The binder studied here, a nanobody, covers a surface of a PqqD family protein from Sphingobacteriaceae where helices lie beside strands and their connecting loops. All three of its binding loops, CDR1 to CDR3, touch this target. Every structure and binding effect described is a computed prediction, not an experimental finding.

Target sequence: MLNITSKIIRNSDKFLSSSLGNEIVMMNTTNGTYIGLNEVSSNIWNYLENERTVGEIIDLLLNDYDVSRENCEPQTVECLEKMEKQGIIVVL

Starting binder: EVQLQASGGGLVQAGGSLRLSCAASGRTFLLGAMAWFRQAPGKEREFVTAIYSGGGSTSYTDSVKGRFTISRDNAKNTVYLEMNSLKPEDTAVYYCATDLIYILRRPPEEEDMDYWGQGTQVTVSS

Residues are numbered sequentially along each chain, without an antibody numbering scheme. Each round makes one replacement in the current lead, initially the starting binder.

Round 1. Should the binder carry Y to D at position 102, its predicted affinity rises, and this variant becomes the current lead. In CDR3, Y102 only grazes target I35 to N38. D102 sits near the like-charged target E23, and binder R27 loses a backbone hydrogen bond to target Q75, so the contacts do not explain the gain.

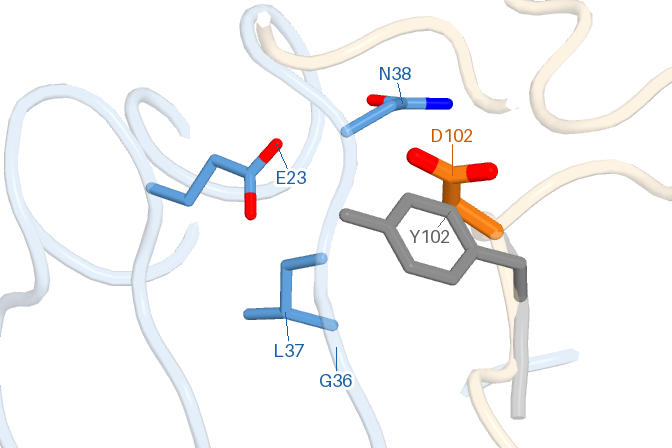
Y to D at position 102, with the old side chain gray, the new one orange, and target E23, G36, L37 and N38 blue. These views use one predicted model apiece and draw its polar contacts as dashes; a bond that most other predictions lack is treated as absent in the text.

Round 2. With F to V at position 29, the binder is predicted to rank below the current lead. F29, in CDR1, rests against target V40, Y65, V67, C72 and Q75. The variant cannot be placed reliably, perhaps because valine is too small to cover this largely nonpolar patch.

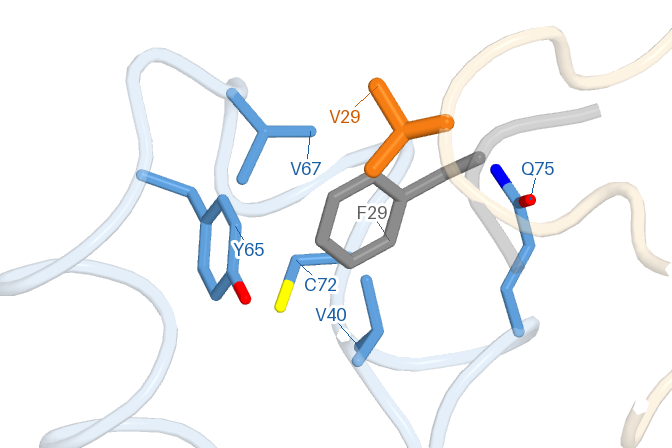
F to V at position 29, overlaid on the earlier pose, with target V40, Y65, V67 and C72.

Round 3. On this prediction, I to K at position 101 would weaken binding. I101, in CDR3, lies against target K82 and M83, whereas the variant has no dependable binding pose. A positive charge plausibly fits poorly beside a methionine and another lysine.

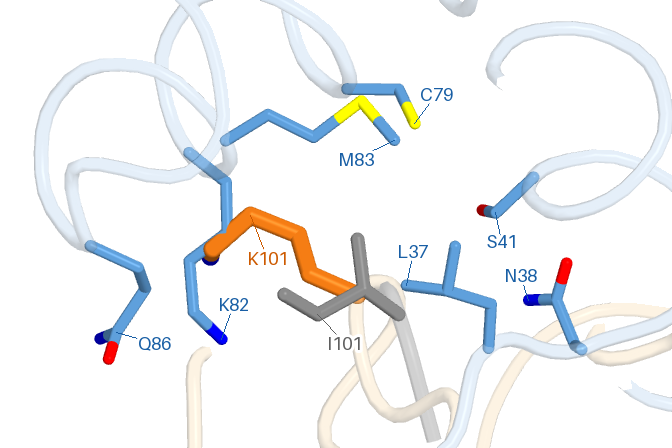
I to K at position 101, overlaid on the earlier pose, with target L37, K82 and M83.

Round 4. Should the binder carry F to L at position 29, its affinity is expected to fall. The pose again becomes uncertain. Leucine is hydrophobic too, which suggests that the patch around target Y65 needs the size or flat face of a ring.

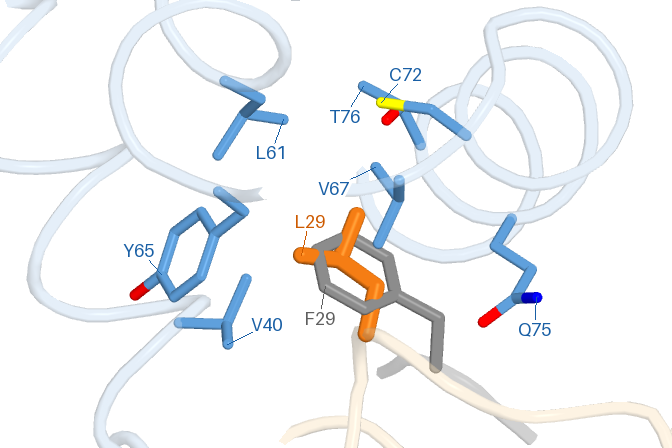
F to L at position 29, with target V40, L61, Y65 and V67.

Round 5. With L to R at position 100, the binder falls behind the current lead in predicted binding. L100, in CDR3, touches target E78 and hydrogen-bonds through its backbone to target N38. Arginine might seem a natural partner for that glutamate, but no trustworthy pose emerges, leaving the cause unclear.

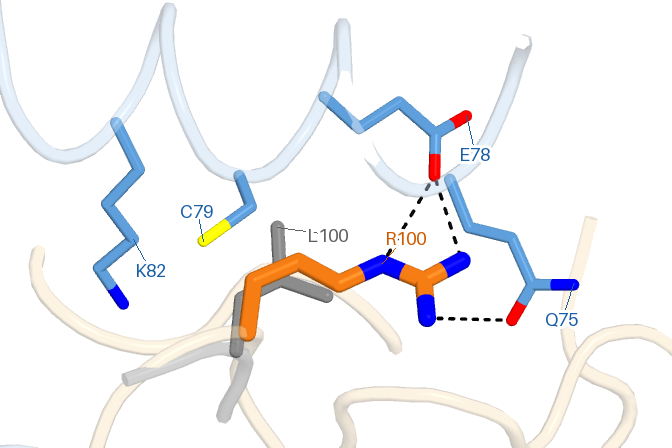
L to R at position 100, with target Q75, E78, C79 and K82.

Round 6. On this prediction, R to N at position 27 would strengthen binding, and the replacement is kept. R27, in CDR1, simply leans on target Q75. N27 contacts both target N71 and Q75, hydrogen-bonding to the backbone of the former and through its own backbone to the latter. Binder L100 also reaches target Q75. The short amide appears to suit this polar stretch of helix.

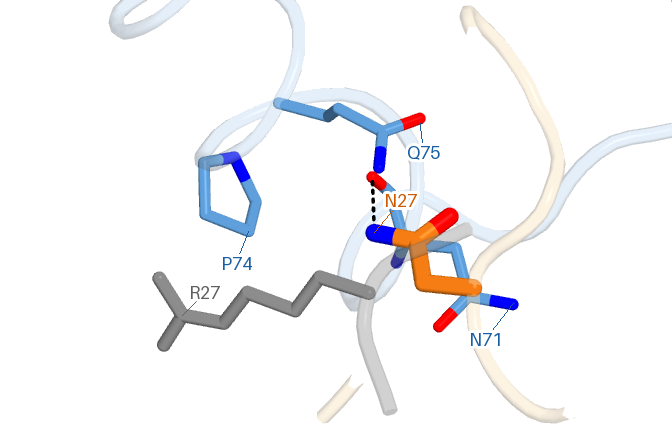
R to N at position 27, with target N71, P74 and Q75.

Round 7. Should the binder carry L to M at position 31, its computed affinity holds about steady. Either CDR1 side chain merely brushes target N38 and Q75, while binder D102 trades packing against target G36 for L37 and N38. The current lead retains leucine.

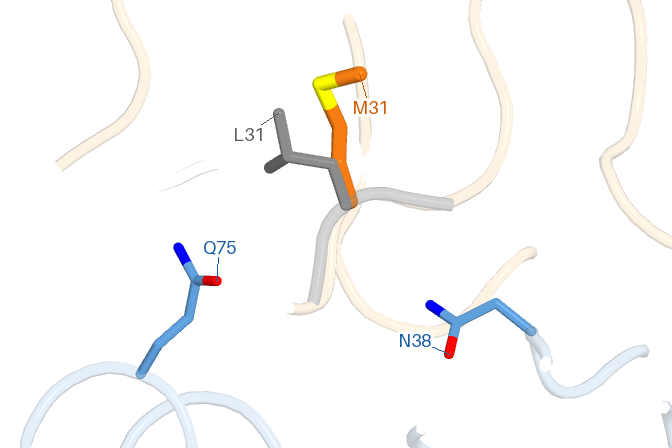
L to M at position 31, with target N38 and Q75.

Round 8. With Y to W at position 115, the binder is expected to rank below the current lead. Y115, in CDR3, hydrogen-bonds to target E78, whereas W115 scarcely reaches target Q75 and E78. Loss of the tyrosine hydroxyl is the probable cost.

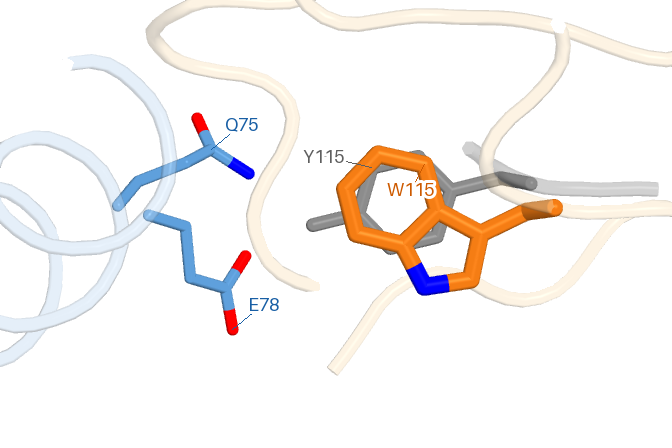
Y to W at position 115, with target Q75 and E78.

Round 9. On this prediction, F to W at position 29 would leave binding much the same. Both rings nestle against target V40, L61, Y65, V67 and C72, although a backbone hydrogen bond to target Q75 is lost. Set beside valine and leucine, this points to a preference for a large aromatic residue. Phenylalanine stays.

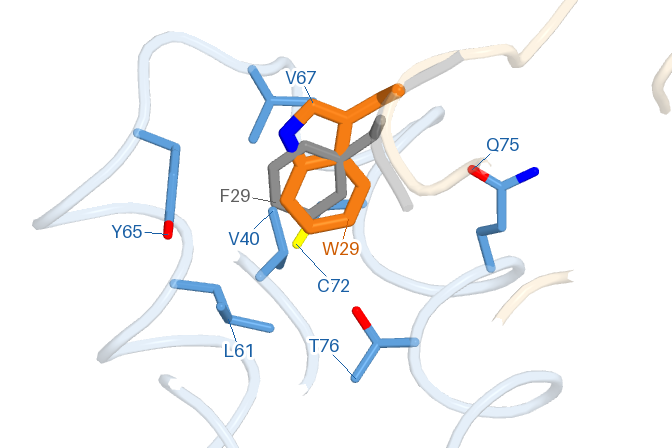
F to W at position 29, with target V40, L61, Y65, V67 and C72.

Round 10. Should the binder carry I to D at position 101, its modelled affinity drops. I101 packs against target L37 and K82, whereas D101 hydrogen-bonds to target N38, V40 and S41. These bonds apparently cannot offset the lost nonpolar contact and wider disruption: binder F29 leaves target L61, and binder G54 and D102 lose backbone hydrogen bonds to target E23 and G36, respectively.

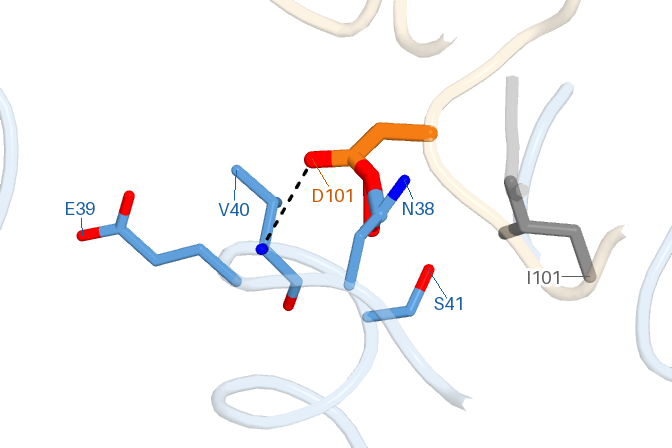
I to D at position 101, the earlier binder overlaid on the new pose, with target N38 to S41.

Round 11. With R to A at position 105, the binder is predicted to outrank the current lead, and succeeds it. R105, in CDR3, only skims target Y34 and Q86, while A105 settles against target T33. Binder D102 also no longer lies close to target E23. A small side chain may let the loop sit more comfortably along the target strand.

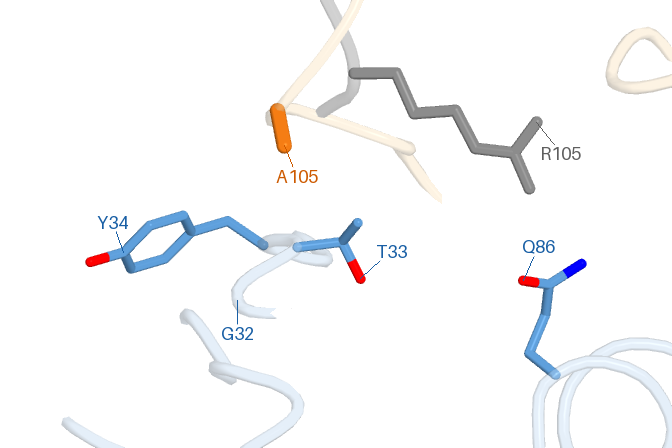
R to A at position 105, with target G32, T33, Y34 and Q86.

Round 12. On this prediction, I to M at position 101 would make binding far weaker. I101 now sits among target I35, L37, K82, M83 and I88, but M101 lies against target S41 and C79 instead. Binder D102 loses its backbone pairing with target G36, and a new salt bridge from binder D99 to target K82 does not compensate. Isoleucine's branched shape seems to matter as well as its hydrophobicity.

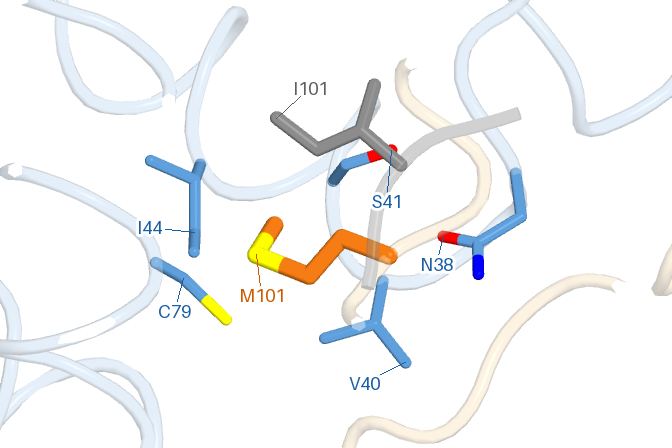
I to M at position 101, the earlier binder overlaid on the new pose, with target S41, I44 and C79.

Round 13. Should the binder carry I to L at position 103, its predicted affinity is essentially unchanged. Either CDR3 residue makes only glancing contact around target Y34 and I35, so side-chain shape probably matters little here. Isoleucine is retained.

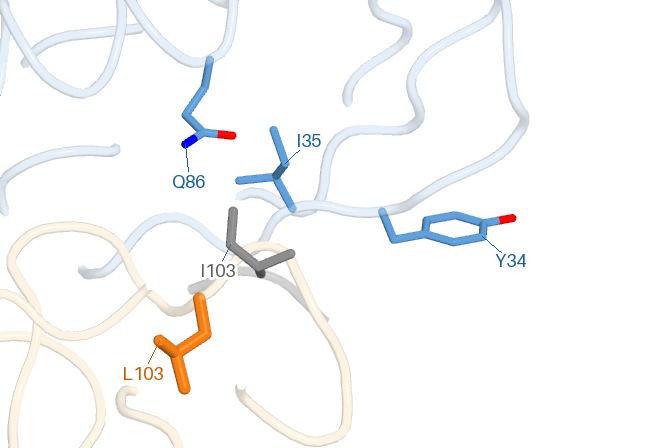
I to L at position 103, with target Y34, I35 and Q86.

Round 14. With L to S at position 30, the binder ranks far below the current lead in computed binding. L30, in CDR1, fits against target V40, S41, Q75, T76 and C79. Serine preserves the backbone hydrogen bonds to target N38 and Q75 but packs only against V40, and binder S53, L100 and I101 also lose contacts. The leucine side chain thus appears to anchor the loop between the target's helices.

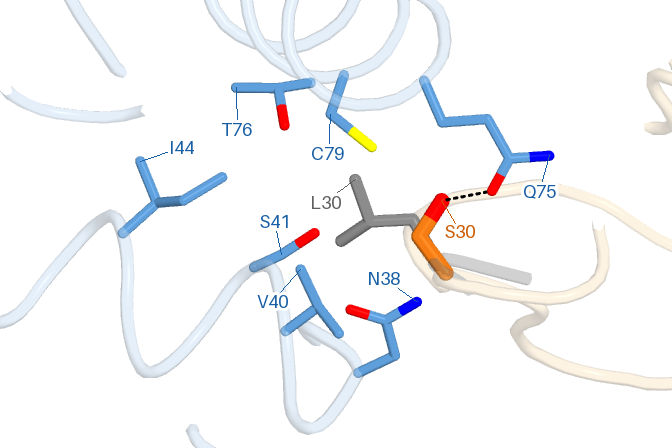
L to S at position 30, with target V40, S41, Q75, T76 and C79.

Round 15. On this prediction, L to E at position 104 would weaken binding. L104, in CDR3, lies along target Y34, I35 and G36, bonding backbone to backbone with that tyrosine. E104 keeps no persistent contact, presumably because its charge favors water over this nonpolar surface.

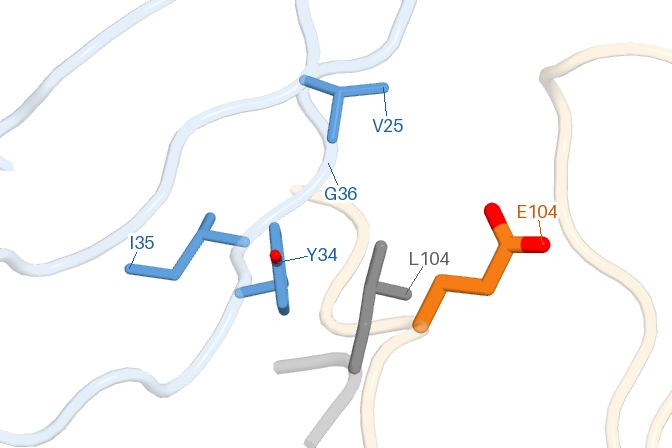
L to E at position 104, with target V25, Y34, I35 and G36.

Round 16. Should the binder carry D to E at position 102, its affinity is expected to rise, and the replacement is adopted. Both residues touch target G36 and pair with its backbone. Binder S53 gains a hydrogen bond to target E23, while binder L30, S53 and A105 lose packing against target C79, N38 and T33, respectively. The new bond may help, but the contacts offer no clear explanation.

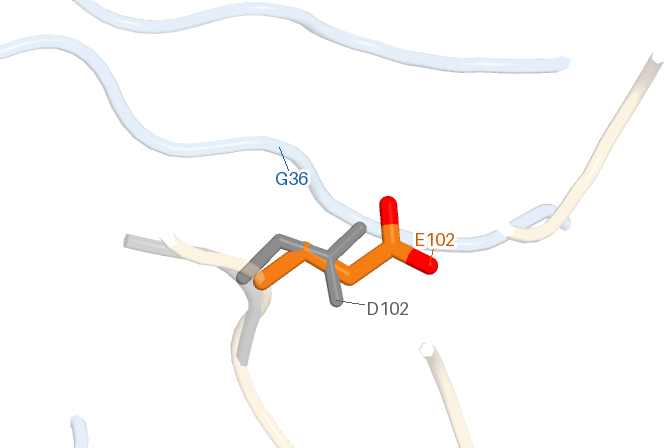
D to E at position 102, with target G36.

The best design overall carries N27, E102 and A105. It is predicted to bind far better than the starting binder, and its interface is modelled with confidence.

Final binder: EVQLQASGGGLVQAGGSLRLSCAASGNTFLLGAMAWFRQAPGKEREFVTAIYSGGGSTSYTDSVKGRFTISRDNAKNTVYLEMNSLKPEDTAVYYCATDLIEILARPPEEEDMDYWGQGTQVTVSS

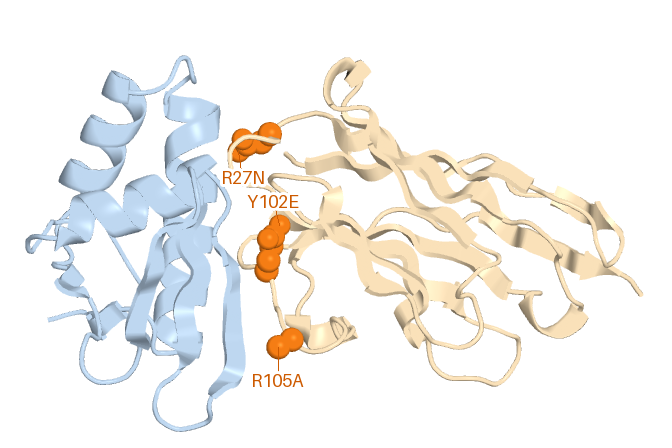
The final complex, with the target pale blue, the binder pale orange, and side chains that differ from the start as orange spheres.

The predictions favor a binder that meets this target with closely fitted hydrophobic side chains. In CDR1, that means a large aromatic residue, F or W, at position 29 and leucine at 30. In CDR3, it means isoleucine at 101, against target I35, L37, K82 and M83, and leucines at 100 and 104, with the backbone of binder positions 102 and 104 pairing with target G36 and Y34. Around this core, they favor asparagine at binder position 27 and tyrosine at 115 for hydrogen bonding, along with glutamate at 102 and alanine at 105. Binder S53 and G54 bond to target E23, and binder D112 and D114 to target K82, although no round tests their worth. Binder positions 31 and 103 tolerate the conservative replacements tried. The predictions count most heavily against serine at 30 and methionine at 101, and also disfavor smaller aliphatic residues at 29, tryptophan at 115, and the charged residues tried at 100, 101 and 104.